User: The target is a bacterial antitoxin SocA-like Panacea domain-containing protein.

Target sequence: MASVHDVAAYILKHHGRMTTMKLQKLCYYSQGWSLAWDGVPLFDDEIQAWANGPVVYALFKEHRGKFTVEDWPRGNVDHLTQDQRETIDAVIEAYGALTGQQLSDKTHRERPWREARGTTPVGEASQAVVDLDTMQEYFGGLDELS

Starting minibinder: VKIAGYEDARFELQPNNIIQLVTERDGERVVLDSINLADYGPGLSPAQIRRAREIAATDDEEALARFLEEQQ

The predicted pose of the binder on its target:
């Protein structure tokens, strides 16, 4: 089983230095599309619906306080299958031109984050879990329209 | 700030405990990233928020990172 650290390492190896918010969102979208295309998650690490959008806490612990990162030594890209790498590559191509802030704003308009937030006011802290079944349904629906 | 590839970016302080990393592209302000200080646990005290904002105002990313890490 791959971990989010393996995904983060792959993204940084192939895309280079980026902001920590962008890394978080690219990992989030990689999970969403893995669920939609392959019916399985890339990683079992929990995603939480923070004020600034979905966050994988396991990643946050490693980049806490930093605005950019350029590598992820904790991850091992050799843990990723070819199909998993293809999924991540497609996500990078689709979303990689957006800033971390733009991706965060996009997640605020999408069902998985919004449903996890429930009635939590905008800007207020929450550690509510983003539901993988909701992600699979949402991203699967987007795939049918494309 | 002193980050490779982001030398022309700077921190901007916003209301609601938000610190943004901003740059200019083609004459337009672009927000690259932000930290919402509310996401740092059960909430930082007013003094901690004030200190984080003071550090951010110096554009010293390393100092800000160190300060925020120490609050956990």
């Amino acid at each position: 089983m791959a971990s989010v650290h393996d995904v983060a390492a792959y993204i940084l190896k192939h895309h280079g230095r980026m902001t920590t918010m962008k890394l978080q969102k690219l990992c989030y979208y990689s999970q969403g599309w893995s669920l939609a295309w392959d019916g399985v998650p890339l990683f079992d690490d929990e995603i939480q619906a923070w004020a600034n959008g979905p966050v994988v806490y396991a990643l946050f612990k490693e980049h806490r306080g930093k605005f950019t990162v350029e590598d992820w030594p904790r991850g091992n890209v050799d843990h990723l299958t070819q199909d998993q790498r293809e999924t991540i590559d497609a996500v990078i191509e689709a979303y990689g031109a957006l800033t971390g802030q733009q991706l965060s704003d996009k997640t605020h308009r999408e069902r998985p984050w919004r449903e996890a937030r429930g009635t939590t006011p905008v800007g207020e802290a929450s550690q509510a879990v983003v539901d993988l079944d909701t992600m699979q349904e949402y991203f699967g629906g987007l795939d049918e329209l494309s | 700030v002193k980050i490779a590839g982001y030398e022309d970016a700077r921190f901007e302080l916003q209301p609601n405990n938000i610190i943004q990393l901003v740059t200019e592209r083609d004459g337009e302000r672009v927000v690259l990233d932000s930290i919402n200080l509310a996401d740092y646990g059960p909430g930082l005290s007013p003094a901690q928020i004030r200190r984080a904002r003071e550090i951010a105002a110096t554009d010293d990313e390393e100092a800000l990172a160190r300060f925020l890490e120490e609050q956990q």

All structures and binding outcomes discussed here are computed predictions, not measurements.

What does Glu69Tyr, in the binder's second helix, do?

Reply: Computed binding goes down sharply. Glu69 only grazes the target's Arg64, and with tyrosine there the binder cannot be placed reliably. So faint a contact does not explain so large a loss. The starting design remains the parent, the best design so far, on which the next variant is built.

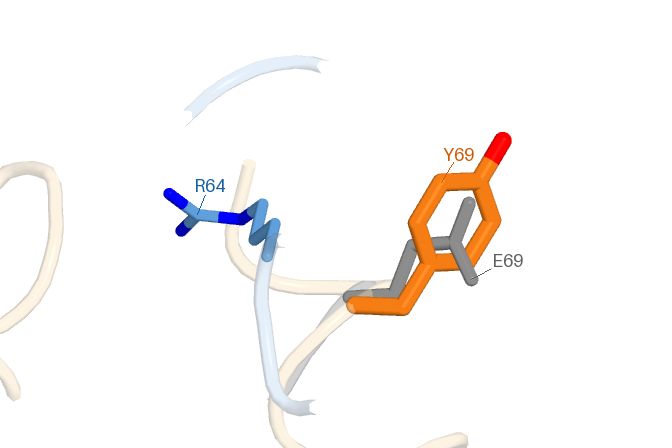
Glu69Tyr near target Arg64, with the variant laid onto the parent's pose, the old side chain in gray, the new one in orange and the target in blue. These views use one predicted model apiece and draw its polar contacts as dashes; only those that persist from model to model count as bonds in the text.

User: What about Phe11Tyr, in the first strand?

Reply: Computed binding goes down, so the parent stays. Phe11 rests against the target's Phe67, which tyrosine hardly reaches. The added hydroxyl may suit this hydrophobic spot poorly. Elsewhere, the binder's Tyr6 leaves target Arg17, Thr19 and Thr68, while its Lys2 picks up Arg17.

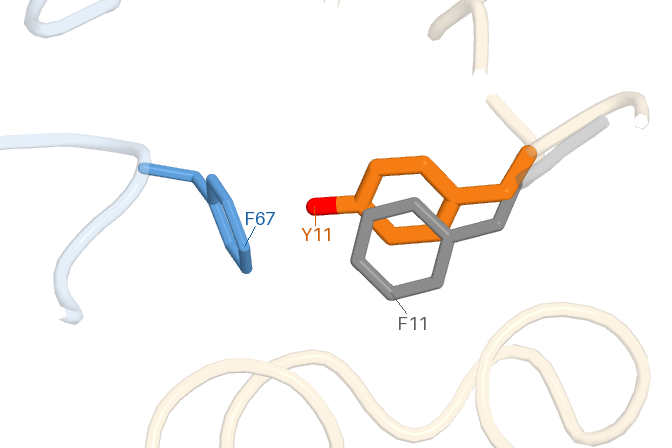
Phe11Tyr beside target Phe67.

User: And Leu21Ile, in the second strand?

Reply: Computed binding falls steeply, and the mutation is dropped. Leu21 also lies against target Phe67, whereas the variant has no dependable bound position. Both side chains are hydrophobic and equal in size, so branching next to the backbone may be what spoils the fit.

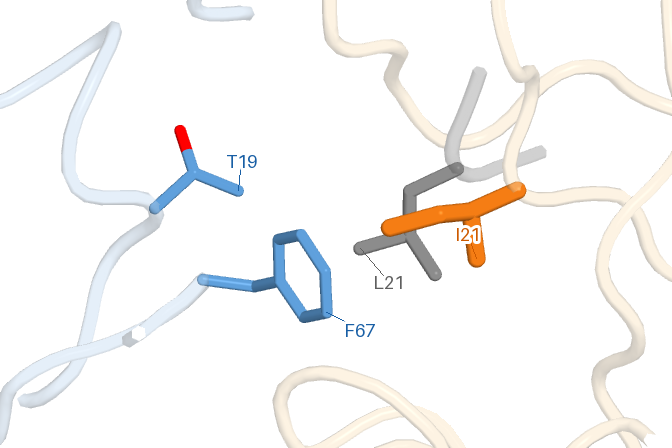
Leu21Ile with target Thr19 and Phe67.

User: How does Ile3Glu, in the N-terminal loop, fare?

Reply: It takes computed binding far down, and Ile3 stays. The isoleucine packs against target Arg17 and Thr68; with glutamate, the prediction is unsure where the binder sits. An acid could in principle pair with that arginine, but nonpolar packing seems to matter more here.

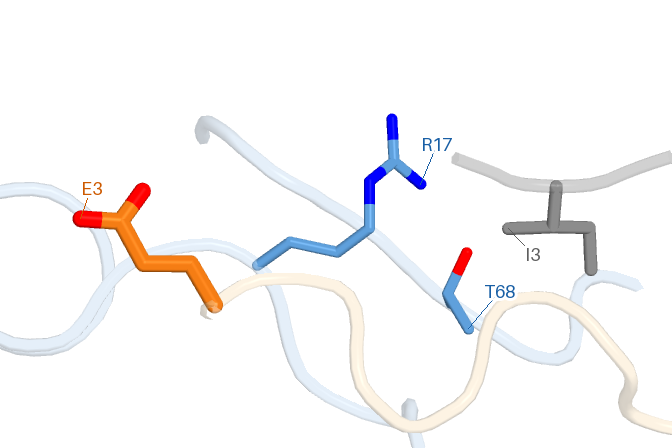
Ile3Glu laid onto the parent's pose, with target Arg17 and Thr68.

User: What happens with Asn36Tyr, in the third strand?

Reply: Computed binding goes up, and this variant becomes the parent. Asparagine only brushes target Ala51, Asn52 and Gly123, whereas tyrosine packs against them, probably because its broad ring spans these loops better. The binder's Ser34 also trades a side-chain hydrogen bond to target Asn52 for one from its backbone to target Gln101.

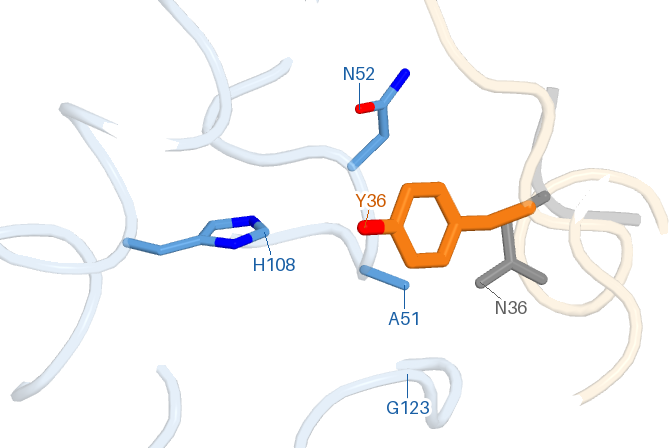
Asn36Tyr among target Ala51, Asn52, His108 and Gly123.

User: What about Asp33Arg in the third strand together with Glu61Leu in the second helix?

Reply: Computed binding goes down a long way, and neither is kept. Asp33 hydrogen-bonds to target Thr19 and sits against Met21 and Gly100. Arginine loses that bond and lies on target Met21 and Phe67, and the binder shifts. Leu61 touches Phe67 just as the glutamate does. That makes position 33 the likelier cause, though the pair cannot be separated.

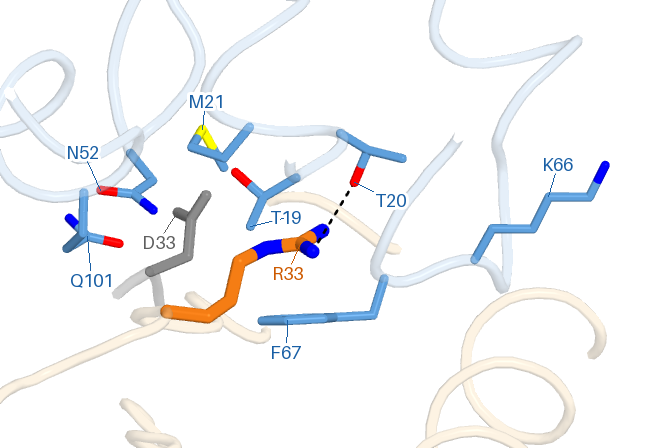
Asp33Arg with nearby target residues, including Thr19, Met21 and Phe67.

User: And Lys2Asn in the N-terminal loop, combined with Tyr36Asp?

Reply: There is a large drop in computed binding, so the parent is unchanged. Lys2 has no lasting contact with the target, while Tyr36 covers target Ala51, Asn52 and Gly123. The variant yields no trustworthy pose. Exchanging the ring for a short, charged group is a plausible cause, but Lys2Asn may contribute.

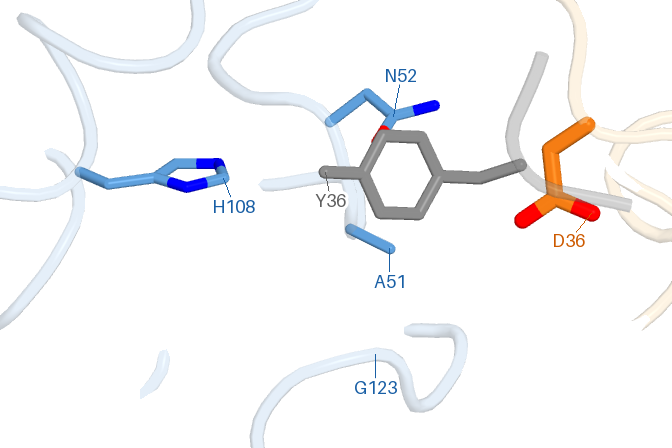
Tyr36Asp with target Ala51, Asn52, His108 and Gly123.

User: What does Tyr36Gln do on its own?

Reply: Computed binding goes down, and Tyr36 is retained. Glutamine still meets target Ala51 and Asn52 but not Gly123, and the binder's Ala38 loses target Ala125. With asparagine and glutamine both behind tyrosine, the site appears to prefer a broad aromatic surface to an amide.

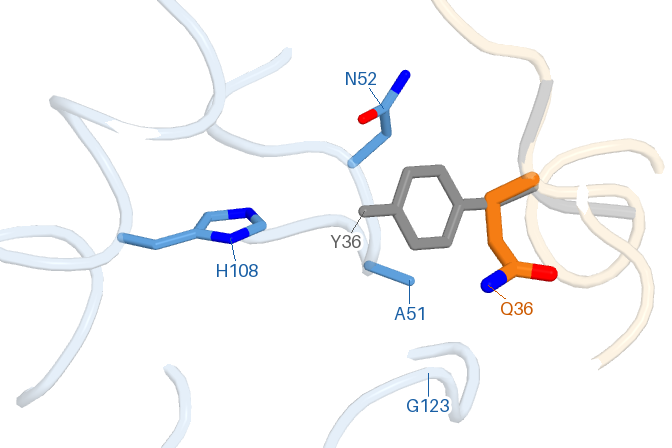
Tyr36Gln beside target Ala51, Asn52, His108 and Gly123.

User: How about Ile35Met, in the third strand?

Reply: Computed binding is essentially unchanged, and the parent keeps Ile35. Either side chain packs against target Phe67. The binder's Leu21 gains contact with Phe67 and its Tyr40 with target Arg64 and Gly65, but its Ala65 leaves Phe67 and its Ser34 backbone loses the bond to target Gln101. These changes may simply cancel.

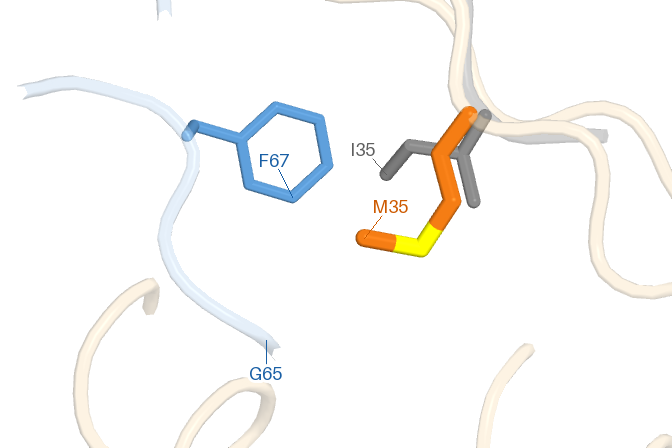
Ile35Met with target Gly65 and Phe67.

User: What comes of Val31Lys in the third strand plus Leu68Val in the second helix?

Reply: The pair brings computed binding down and is set aside. Lys31 still lies against target Gln101 but lacks valine's backbone hydrogen bond to target Thr99. Leu68 skims target Phe67, and the shorter valine makes no consistent contact. Either mutation could be responsible.

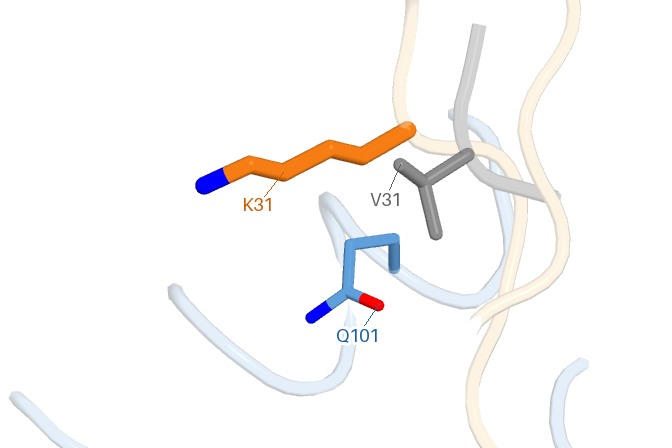
Val31Lys next to target Gln101.

User: And Pro42Asn, in the loop after the third strand?

Reply: Computed binding goes up, so the parent now carries Asn36Tyr and Pro42Asn. Proline is only just in reach of target Ala125, and asparagine holds no steady contact, so the contacts do not account for the gain. Releasing proline's constraint on the backbone might help the loop settle, but that is conjecture.

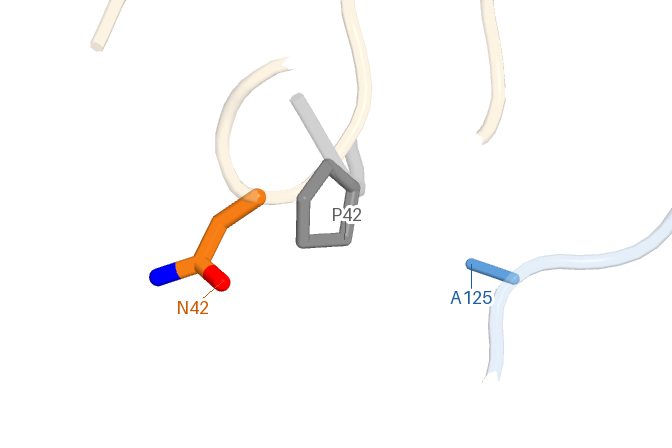
Pro42Asn near target Ala125.

User: What about Phe11Leu together with Glu69Tyr on this parent?

Reply: Computed binding drops heavily, and the variant is discarded. In the parent, Phe11 meets target Phe67, and Glu69 now packs against target Arg64 and Gly65. The variant cannot be positioned with confidence. Losing the contact between aromatic rings may matter, but Glu69Tyr alone also hurts the starting design, so the blame cannot be assigned.

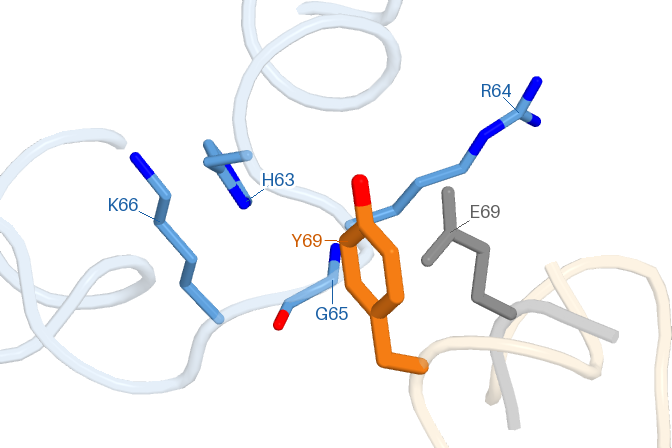
Glu69Tyr laid onto the parent's pose, with target His63, Arg64, Gly65 and Lys66.

User: How does Ser34Gln, in the third strand, turn out?

Reply: Computed binding goes down, leaving Ser34 in place. Serine hydrogen-bonds to target Gln101 through both side chain and backbone. Glutamine keeps the backbone bond to target Asn52 but merely leans on Gln101, and the binder's Leu32 loses its backbone pairing with Gln101 too. A small hydroxyl side chain probably lets this strand lie close enough to bond.

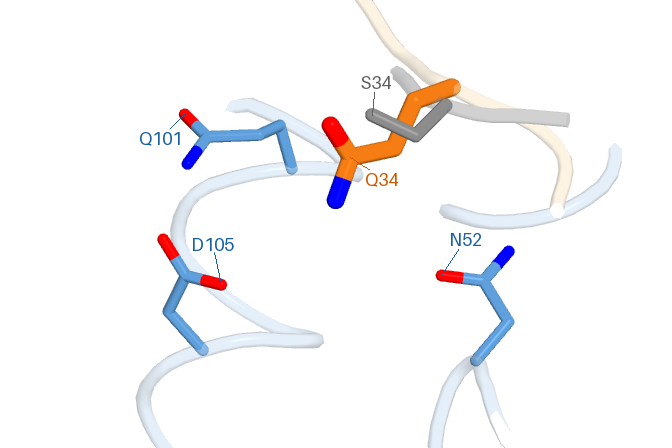
Ser34Gln with target Asn52, Gln101 and Asp105.

User: What does Ala38Trp do, in the loop just past that strand?

Reply: It sends computed binding far down and is not kept. Alanine sits against target Glu124, whereas tryptophan contacts Gly123 instead. There may be too little room beside this target loop for a bulky ring, although the contact changes are modest for such a loss.

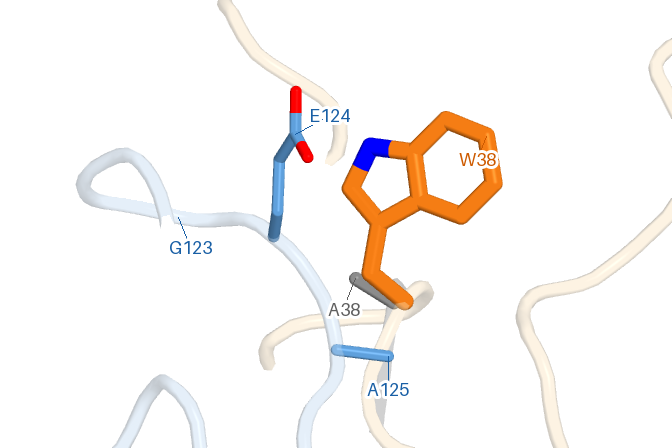
Ala38Trp beside target Gly123, Glu124 and Ala125.

User: And Leu13Glu in the first strand, together with Glu69Tyr?

Reply: Computed binding goes up, and both mutations join the parent. Position 13 has no stable target contact before or after. Tyr69 keeps glutamate's contacts with target Arg64 and Gly65, extends to Phe60 and Lys61 in a target helix, and hydrogen-bonds to the Lys61 backbone. The binder's Ile3 and Leu21 gain target Phe67, while its Tyr6 leaves target Arg17 and Thr68.

A ring tipped with a hydroxyl looks well suited to this patch, yet both earlier variants with Glu69Tyr fare very badly. Its effect may depend on the surrounding sequence, including Leu13Glu, so neither mutation earns the credit alone.

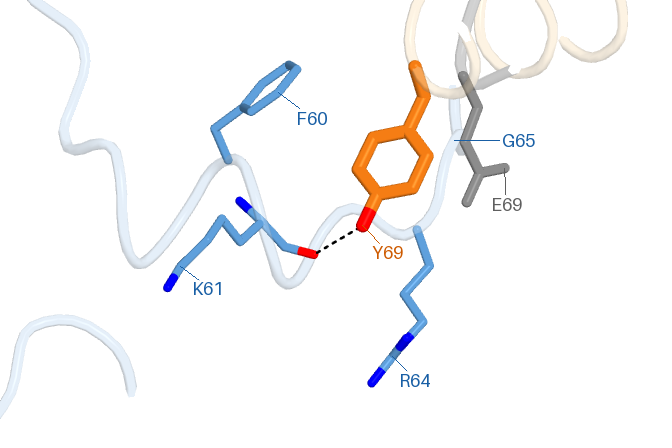
Glu69Tyr with target Phe60, Lys61, Arg64 and Gly65.

User: What about Val31Ser, in the third strand?

Reply: Computed binding goes down, so Val31 stays. Valine packs against target Gln101. Serine keeps that contact, hydrogen-bonds to Gln101 and bonds through its backbone to target Thr99. However, the binder's Ile3 and Leu21 come away from target Phe67, and its Ser34 backbone loses Gln101. The new hydrogen bonds apparently do not repay those losses, and valine may also support the strand better.

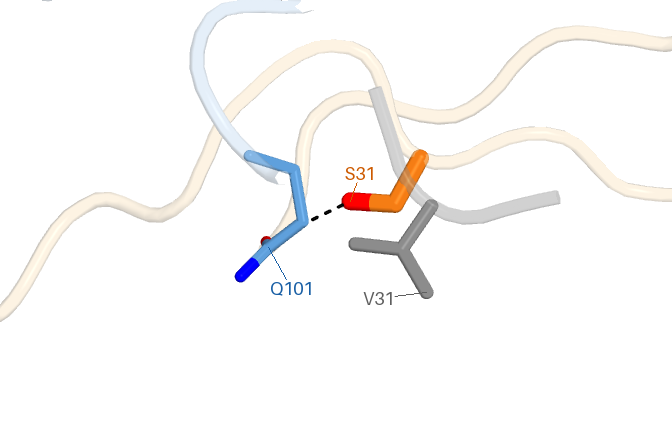
Val31Ser next to target Gln101.

User: How does Ala38Asp fare?

Reply: Computed binding goes down steeply, and the parent stands. Where alanine rests on target Glu124, aspartate only grazes Gly123 and Ala125. The binder shifts, and its Ile3 loses target Phe67 and Thr68. Repulsion from Glu124 may contribute, but since neutral tryptophan also does badly, the broader inference is that this position wants something small and uncharged.

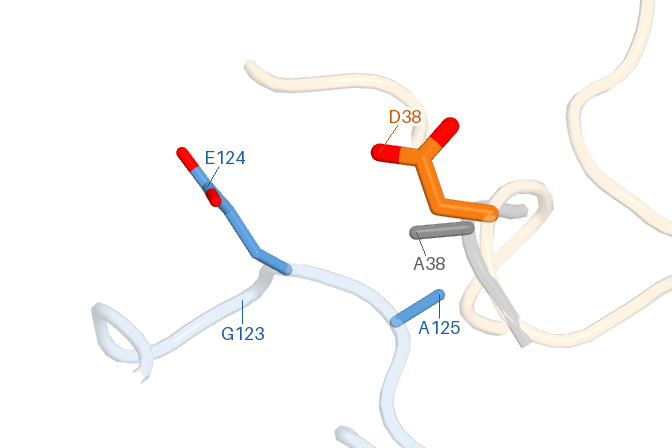
Ala38Asp with target Gly123, Glu124 and Ala125.

User: And Asp33Ile combined with Glu61Met?

Reply: The result is a large fall in computed binding, and neither is carried forward. Isoleucine cannot make aspartate's hydrogen bond to target Thr19 and just brushes target Gln101, while Met61 loses glutamate's contact with target Phe67. The binder moves, taking its Ile3 and Phe11 off Phe67. Both variants that replace Asp33 shift the pose, suggesting an anchoring role, but both also change Glu61.

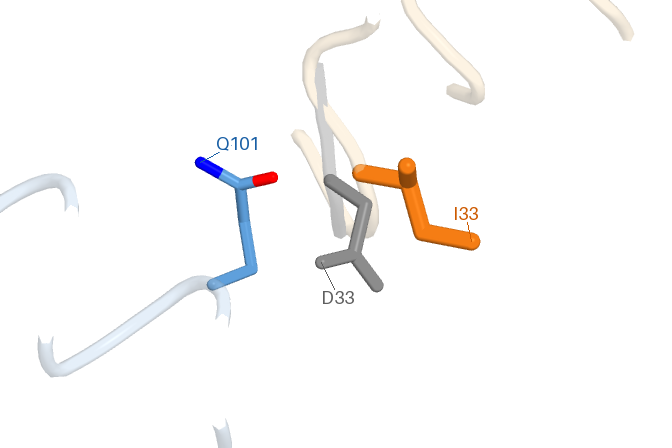
Asp33Ile near target Gln101, with the parent laid onto the variant's pose.

User: Which design is best overall?

Reply: The one carrying Leu13Glu, Asn36Tyr, Pro42Asn and Glu69Tyr. Its computed binding is far above that of the starting design, and its interface is predicted with confidence.

Final sequence: VKIAGYEDARFEEQPNNIIQLVTERDGERVVLDSIYLADYGNGLSPAQIRRAREIAATDDEEALARFLYEQQ

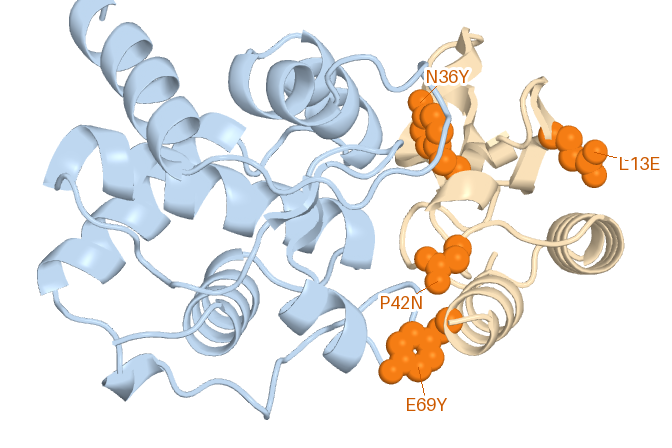
The whole final complex, with the target in pale blue, the binder in pale orange and side chains that differ from the start as orange spheres.

User: What does this target want from a binder?

Reply: The predictions favor a closely fitted hydrophobic cluster around target Phe67, built from the binder's Ile3, Phe11 and Leu21 and flanked by its second helix. Even conservative changes at 11 and 21 lower computed binding, as does an acid at 3.

They also favor a third strand held against the target by hydrogen bonds. The binder's Leu32 backbone pairs with target Gly100 and Gln101, its Asp33 bonds to target Thr19, and its Ser34 to target Asn52 and Gln101. Short polar side chains seem best at 33 and 34, although the evidence for 33 comes only from paired mutations. Valine is preferred to serine at 31, and 35 accepts isoleucine or methionine.

Further along, the predictions favor tyrosine at binder position 36, covering target Ala51, Asn52 and Gly123, and alanine at 38, where bulk and negative charge are best avoided. The binder's Asp39 meets target Trp50 and Ala51, and its Tyr40 meets target Phe60, though no variant tests either. Asn42 is favored without a steady contact. Tyr69 reaches target Phe60 and Lys61, but among these variants it is favored only alongside the binder's Glu13, with Phe11, Tyr36 and Asn42 in place.